# Nanobody mutations against an HPt domain-containing protein

The target is an HPt domain-containing protein from Verrucomicrobiota.

Target sequence: MTTQPPTAELADLAEGLGHENVRTLVRTFLRDFPQSLIELASGDRRTQHRQAHSLKSNTRLIGMHELSARLALLEDRLAEEKGGDLTSQEFAAIEAEFAAVAAVLQEFARE

Starting nanobody, numbered sequentially along the chain: QVQLQESGGGLVQAGGSLRLSCAASGNIDSIILVGWYRQAPGKEREFVAAIFAGGMLRYADSVKGRFTISRDNAKNTVYLQMNSLKPEDTAVYYCASNKTNYWGQGTQVTVSS

Modelled complex:
């Protein structure tokens, strides 16, 4: 059973790399994302900035543009010495956006 | 500044249940996660479970299926429901958040054979 890539970015990657290589990329993303969230939640500001940057890049690569844009704003704020800290509301929004797309990504990656 | 207070420990027979409480006060809007940790005599402190601001949950493999972490926002309290307790669960249990600077006194859980 073959599930089509759920984003244009994943479809483009699949054309160049093949579907199985792109499924492996998505499996890796899904495996690593929860740990990145833990580090974002509990890390010092430098760690939080580094995680926001990495998550921004990874979500952009796979076409999760709304989440990537949120992470970009967070990254910029964390780079400023006087920028505000990550809030519980912002973190909850990141969790919700990831959950909304994770089921679709998991279906694609299952094969 | 965030203050966390553990309670609910005690002595229980193997197979029994306990519910631990972690009551939060202070700047609670800054709490992104609350975690439970435990330390048995002669061992290092280990992760048990965590709940995140949006409801994501994490459990150590050793407690999955037996322990449940939850939150009551009206009471600013995180709970750890511990079922099917085993002697190896005997430890001092601590809660901590992303904003706590040090460990509290914890709450003792003792599971007898």
């Amino acid at each position: 059973m073959t599930t089509q890539p759920p984003t244009a970015e994943l479809a483009d990657l699949a054309e160049g790399l093949g579907h199985e290589n792109v499924r492996t990329l998505v499996r890796t993303f899904l495996r690593d994302f929860p740990q990145s969230l833990i580090e974002l939640a509990s890390g010092d500001r430098r760690t939080q900035h580094r995680q926001a940057h990495s998550l921004k890049s990874n979500t952009r690569l796979i076409g999760m543009h709304e989440l990537s844009a949120r992470l970009a704003l967070l990254e910029d704020r964390l780079a400023e010495e006087k920028g505000g800290d990550l809030t519980s509301q912002e973190f909850a929004a990141i969790e919700a956006e990831f959950a909304a797309v994770a089921a679709v990504l998991q279906e694609f990656a299952r094969e | 500044q965030v203050q966390l207070q553990e309670s609910g420990g005690g002595l229980v027979q193997a197979g029994g249940s306990l519910r631990l409480s972690c009551a939060a006060s202070g700047n609670i809007d800054s709490i992104i996660l609350v975690g439970w940790y435990r330390q048995a005599p002669g061992k290092e402190r280990e992760f048990v479970a965590a709940i995140f601001a949006g409801g994501m949950l994490r459990y150590a493999d050793s407690v999955k299926g037996r322990f449940t972490i939850s939150r009551d926002n009206a009471k600013n309290t995180v709970y750890l429901q511990m079922n099917s307790l085993k002697p190896e669960d005997t430890a001092v249990y601590y809660c901590a958040s992303n904003k706590t600077n040090y460990w509290g006194q914890g709450t003792q859980v003792t599971v007898s054979s």

All structures and effects on binding described here come from computational prediction, not laboratory measurement.

## CDR1 near the target's S88

The binder's I31 only grazes the target's S88. Is I31M bad news for binding? No, it is predicted to be neither good nor bad, and the parent sequence stays. Methionine makes the same faint contact, so the exchange probably changes little at the interface.

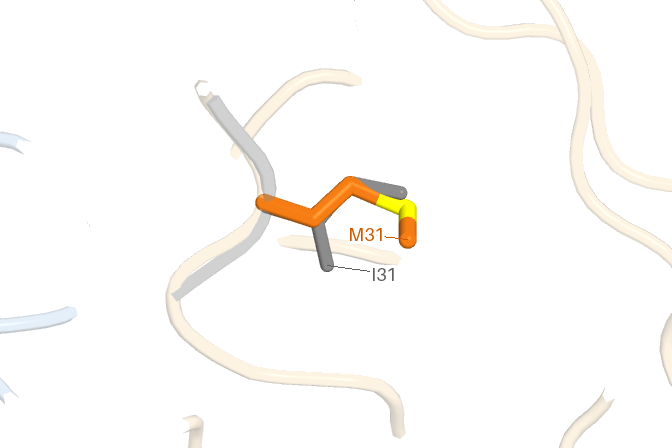
I31M, with no target residue near enough to draw; close-ups show old side chains in gray, new ones in orange and target residues in blue. Here and below, any dashes link polar atoms that lie close in one sampled model; only those that persist from model to model count as bonds in the text.

## CDR2 and the helical face around I38 and E95

The binder's M56 rests against the target's L37, and its backbone hydrogen-bonds to E95. Keep M56R, cut it, or stay indifferent? Cut it; predicted binding is far worse. The variant has no reliable placement on the target. Arginine might seem a natural partner for E95, but it probably brings charge into a nonpolar contact.

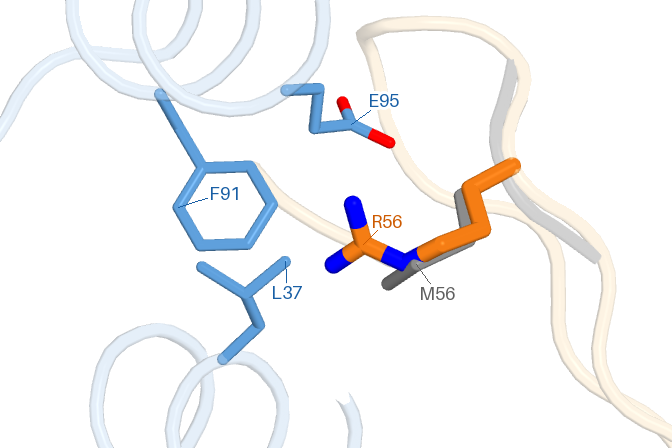
M56R overlaid on the parent's pose, beside target L37, F91 and E95.

The binder's G55 lies just within reach of the target's E95. Is G55R better, worse or a tie? Worse, by prediction. No dependable complex emerges, despite the nearby negative charge. The loop may need glycine's flexibility or lack room for a long side chain.

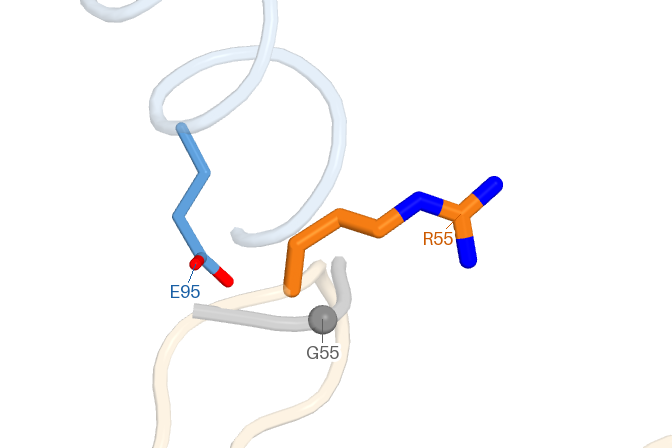
G55R beside target E95.

The binder's A53 sits against the target's S88. Would A53Q improve the design? Probably not; modelled binding looks much worse. The binding arrangement becomes uncertain, perhaps because a long polar side chain finds no suitable hydrogen-bond partner here.

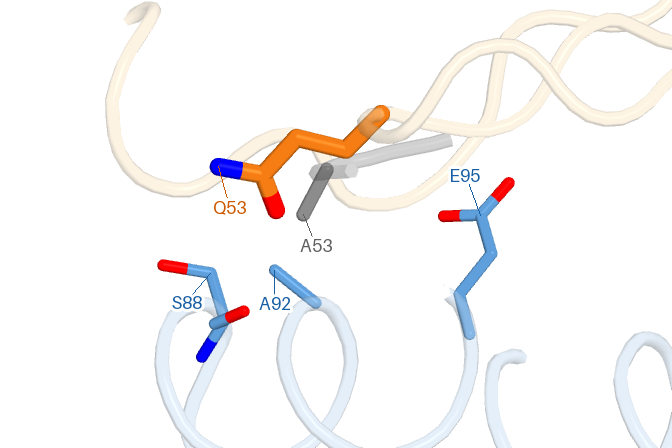
A53Q with target S88, A92 and E95.

The binder's F52 presses on the target's I38, A41 and F91, while G55 skims E95 and N98, in CDR3, skims A41 and S42. Does F52R/G55R/N98K enhance binding? No, predicted binding is greatly diminished, and no convincing pose remains. Replacing an aromatic ring with a charge on a hydrophobic patch is a plausible cause, but G55R already hurts alone, and this variant cannot divide the blame.

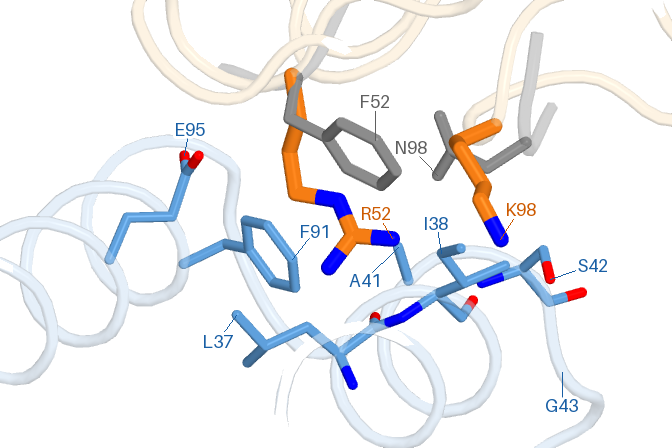
F52R and N98K overlaid on the parent's pose, near target residues including I38, A41, S42 and F91.

The binder's R58 lies against the target's I38. What is the verdict on R58Q? Unfavourable, with weaker predicted binding. The model cannot place this variant with confidence. Glutamine may be too short to replace the packing of arginine's long stem, though losing the charge could also matter.

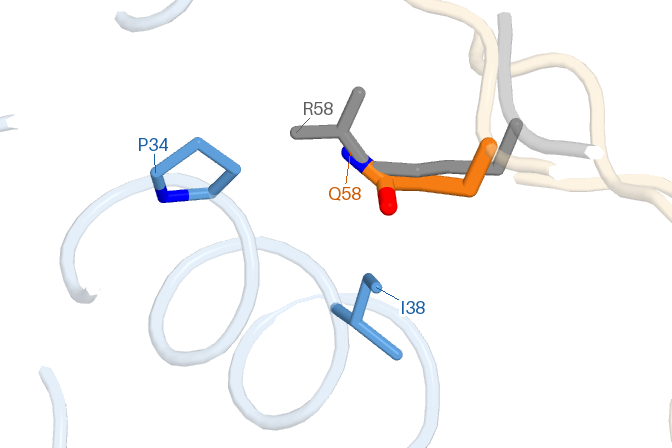
R58Q with target P34 and I38.

## CDR1 and CDR2 around the target's F91

The binder's I32 nestles against the target's A41, L86 and F91. Is I32L bad news for binding? No, the prediction is good news, and this variant becomes the parent sequence. Leucine keeps those contacts and adds T87 and S88, while the binder's F52 and M56 now pack against E95. Moving the branch one carbon away from the backbone probably lets the side chain settle better between the target's helices and loop.

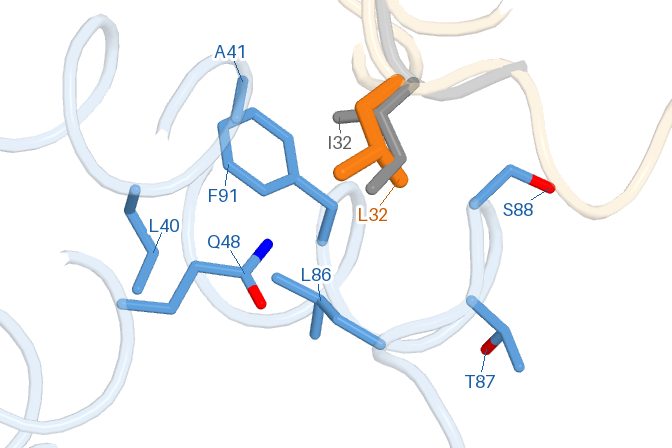
I32L among target residues including A41, L86, T87, S88 and F91.

The backbone of the binder's G54 hydrogen-bonds to the target's E95. Should G54A be kept or cut, or does it make no difference? Cut; computed binding falls sharply, and the pose is no longer trustworthy. With the loop seated as it is in this parent, even a methyl group may disturb the approach to E95.

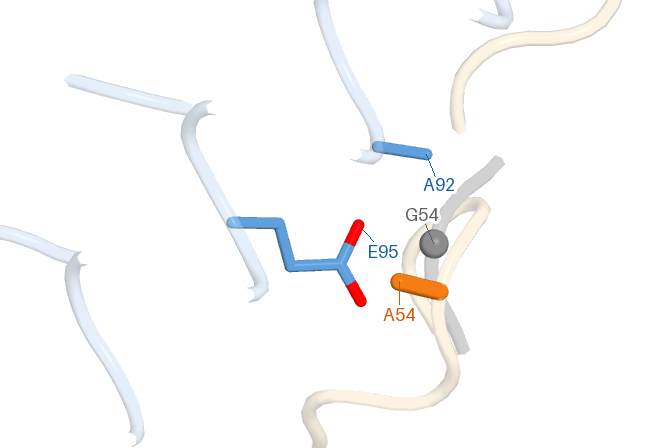
G54A with target A92 and E95.

G54P replaces the same glycine, with its backbone bond to the target's E95. Does it rate as better, worse or a tie? Far worse in the prediction, with no credible complex. Proline has no backbone NH to donate to a carboxylate, and its ring restricts the loop's shape. Either could explain the loss.

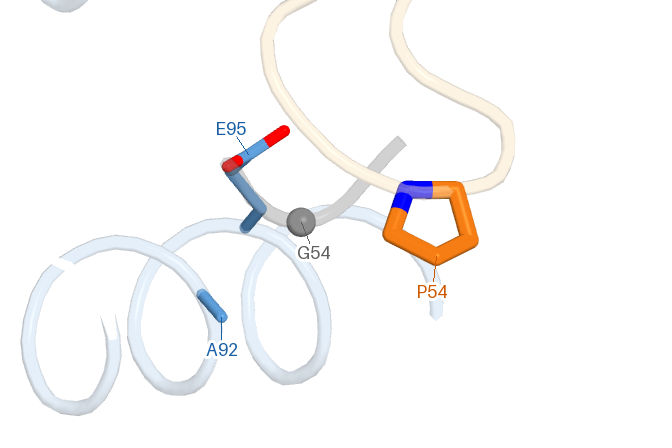
G54P overlaid on the parent's pose, beside target A92 and E95.

The binder's L32 touches the target's A41, L86, T87, S88 and F91. Would L32W make the binder better? Probably not; predicted binding is much weaker. The variant finds no reliable pose. Tryptophan is hydrophobic, but its rigid double ring is probably too large for this site.

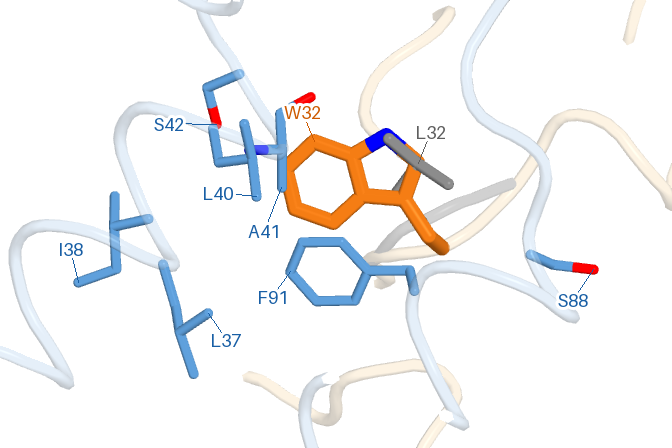
L32W overlaid on the parent's pose, among target residues including L37, A41, S88 and F91.

The binder's L32 occupies that same site, A53 touches the target's S88 and now hydrogen-bonds to E95 through its backbone, and K99 in CDR3 only brushes D85, its salt-bridge partner in the starting design. Is binding enhanced by L32M/A53I/K99G? Yes, it is predicted to be, and all three mutations enter the parent sequence.

M32 keeps leucine's partners, I53 trades alanine's contacts for packing on the target's A92, and G99 lies faintly against I38. Elsewhere, the binder's L33 gains I38, and F52 and M56 gain P34. M56 leaves L37, R58 leaves I38, and D29 loses a backbone-to-backbone hydrogen bond with S88. These changes suggest that the nanobody has shifted on the helices, although this variant cannot assign the gain to any one mutation.

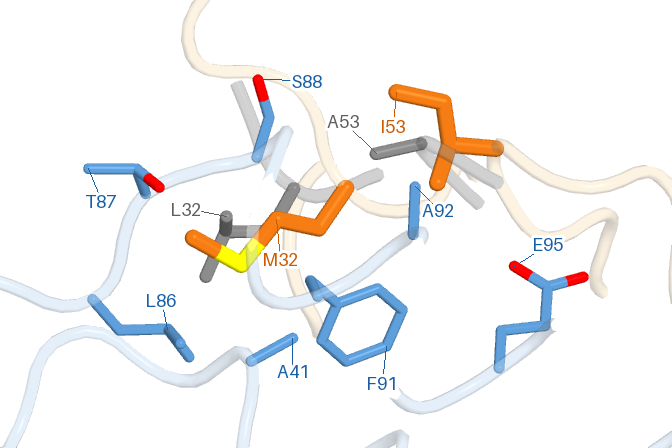
L32M and A53I with target residues including A41, L86, F91, A92 and E95.

The binder's M32 contacts the target's A41, F91 and the stretch from L86 to S88. How does M32V fare? Very unfavourably, with much weaker modelled binding and no secure placement. Valine is short and branches next to the backbone, so it probably cannot span the site.

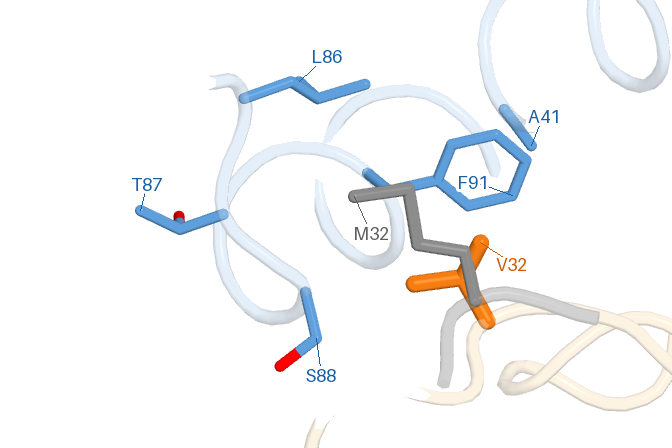
M32V with target A41, L86, T87, S88 and F91.

## CDR1 beside the target's S88 and A41

The binder's I31 still makes only glancing contact with the target's S88. Is I31L bad news? Yes, predicted binding is weaker. Leucine grazes S88 just as isoleucine does, so the contacts do not explain the result.

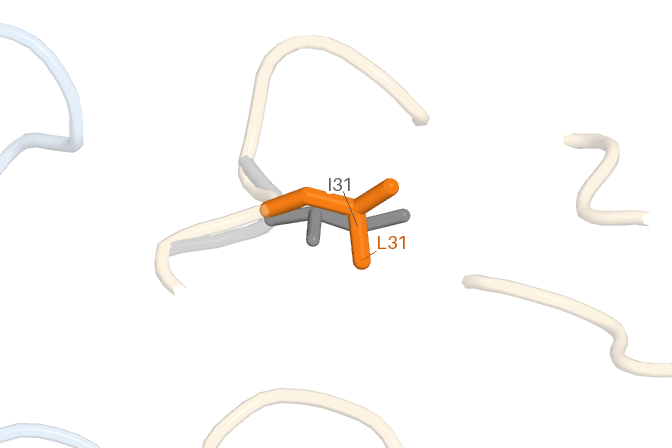
I31L, with no target residue near enough to draw.

I31G removes that lightly touching side chain altogether. Keep, cut or indifferent? Cut; expected binding drops steeply, and the pose becomes uncertain. Since methionine was tolerated earlier and leucine costs less than glycine, a side chain here may help shape CDR1 and position the neighbouring M32.

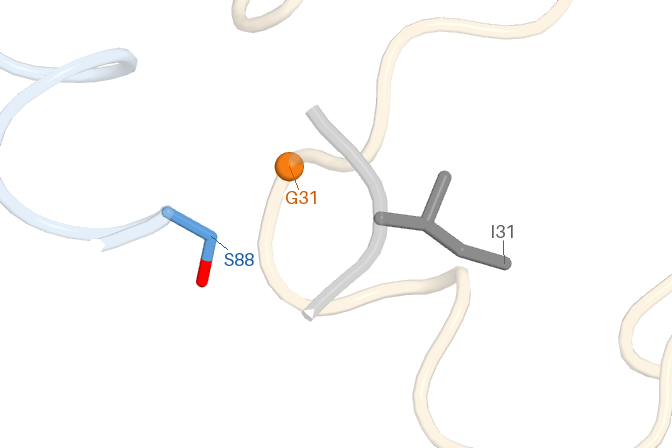
I31G overlaid on the parent's pose, beside target S88.

The binder's L33 lies against the target's I38, A41 and F91. Is L33Y better, worse or a tie? A predicted tie, so the parent keeps leucine. Tyrosine retains I38 and A41, gives up F91 and forms a hydrogen bond to S42. The polar gain may roughly offset the lost hydrophobic contact.

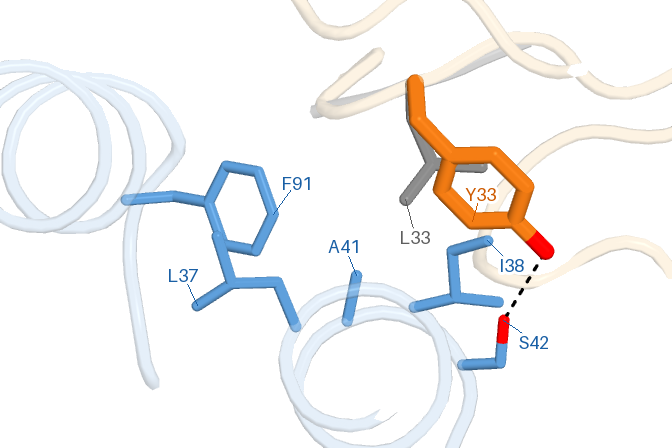
L33Y with target L37, I38, A41, S42 and F91.

## CDR2 between the target's P34 and E95

The binder's F52 now spans the target's P34, L37, I38, F91 and E95. Would F52R on its own improve the binder? Probably not; computed binding looks far worse, with no dependable pose. The site is mostly nonpolar, and any attraction to E95 seems insufficient to pay for losing the ring and burying a charge.

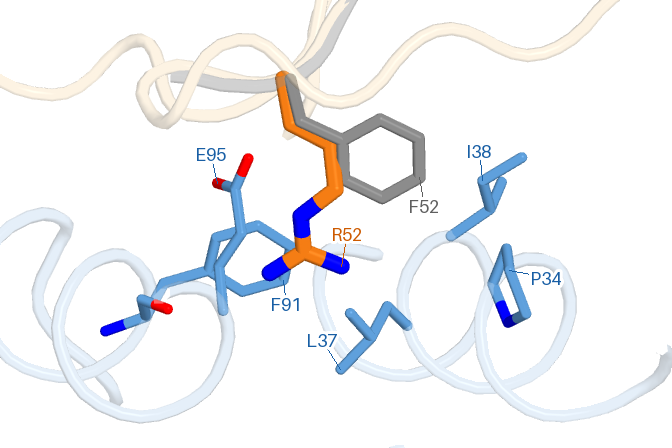
F52R overlaid on the parent's pose, among target P34, L37, I38, F91 and E95.

The binder's G54 still bonds through its backbone to the target's E95, now with I53 as its neighbour. Does G54A enhance binding in this parent sequence? Yes, predicted binding improves, and the mutation is carried forward. Alanine preserves the hydrogen bond and adds packing against E95, although the binder's L33 loses contact with A41.

The same mutation was strongly unfavourable before L32M/A53I/K99G. Those changes may have reseated the loop so that a methyl group fits. A result obtained in one sequence need not transfer to another.

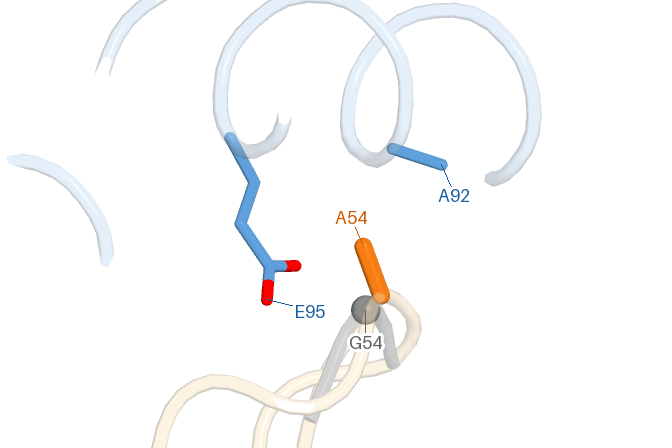
G54A with target A92 and E95.

## CDR3 and CDR1 around the target's A41

The binder's N101 hydrogen-bonds to the backbone of the target's A41 and packs against S42. What is the verdict on N101K? Unfavourable; modelled binding weakens. Lysine only skims both residues, and the hydrogen bond is gone. Asparagine's short amide probably has the reach and geometry to meet that backbone.

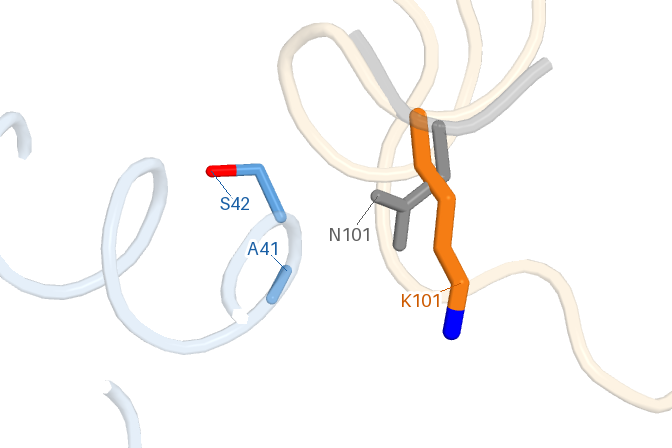
N101K with target A41 and S42.

The binder's M32 remains against the target's A41, L86, T87, S88 and F91. Is returning to leucine with M32L bad news? Yes, predicted binding is much worse. Leucine keeps A41, S88 and F91 but misses L86 and T87. The binder's D29 also loses its backbone hydrogen bond to S88, while A54 gains contact with A92. Leucine improved on isoleucine in the starting sequence, but the present arrangement seems to need methionine's longer, flexible chain to reach the target's loop.

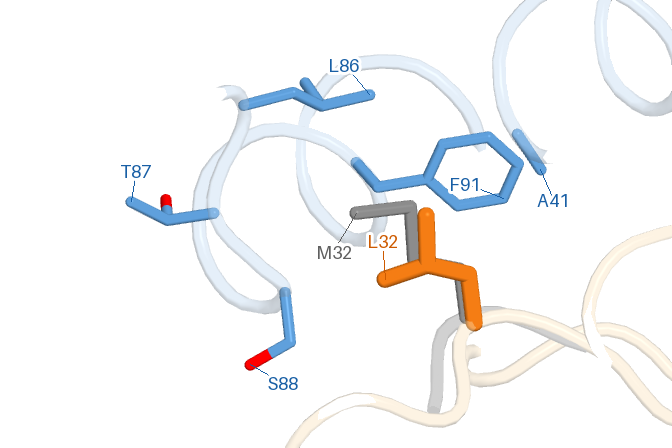
M32L with target A41, L86, T87, S88 and F91.

## What this target wants from a binder

The best design carries I32M/A53I/G54A/K99G. It is predicted to bind far better than the starting nanobody, with a confidently modelled interface.

Its sequence is: QVQLQESGGGLVQAGGSLRLSCAASGNIDSIMLVGWYRQAPGKEREFVAAIFIAGMLRYADSVKGRFTISRDNAKNTVYLQMNSLKPEDTAVYYCASNGTNYWGQGTQVTVSS

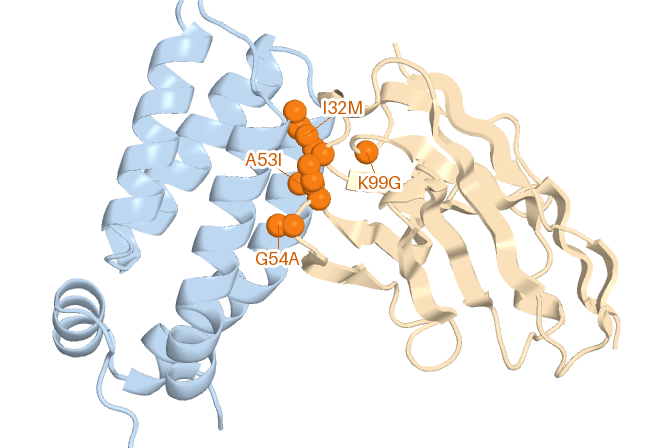
The final complex, with the target in pale blue, the binder in pale orange and side chains that differ from the start as orange spheres.

The predictions favor a hydrophobic centre built on binder positions 32 and 52. Position 32 does best with a long, flexible side chain, methionine in this design, that reaches the target's A41, F91 and L86 to S88. Phenylalanine at 52 covers P34, L37, I38 and F91. Beside them, position 33 accepts leucine or tyrosine, and I53 packs against F91 and A92, though its individual contribution is untested.

The target's E95 is met by backbone hydrogen bonds from binder residues 54, 55 and 56. The predictions favor glycine at 55, methionine at 56, and alanine at 54 only once M32, I53 and G99 are present. At the rim, they favor keeping R58, which now hydrogen-bonds to the target's Q35, and N101, which bonds to the backbone of A41. The binder's D29 adds a backbone bond to S88, and I31 is worth retaining despite its slight contact.

The predictions argue against arginine at 52, 55 or 56, however inviting E95 looks, and against glutamine at 53 or 58, proline at 54 and lysine at 101. They also disfavor glycine or leucine at 31, and tryptophan, valine or, in the final sequence, leucine at 32.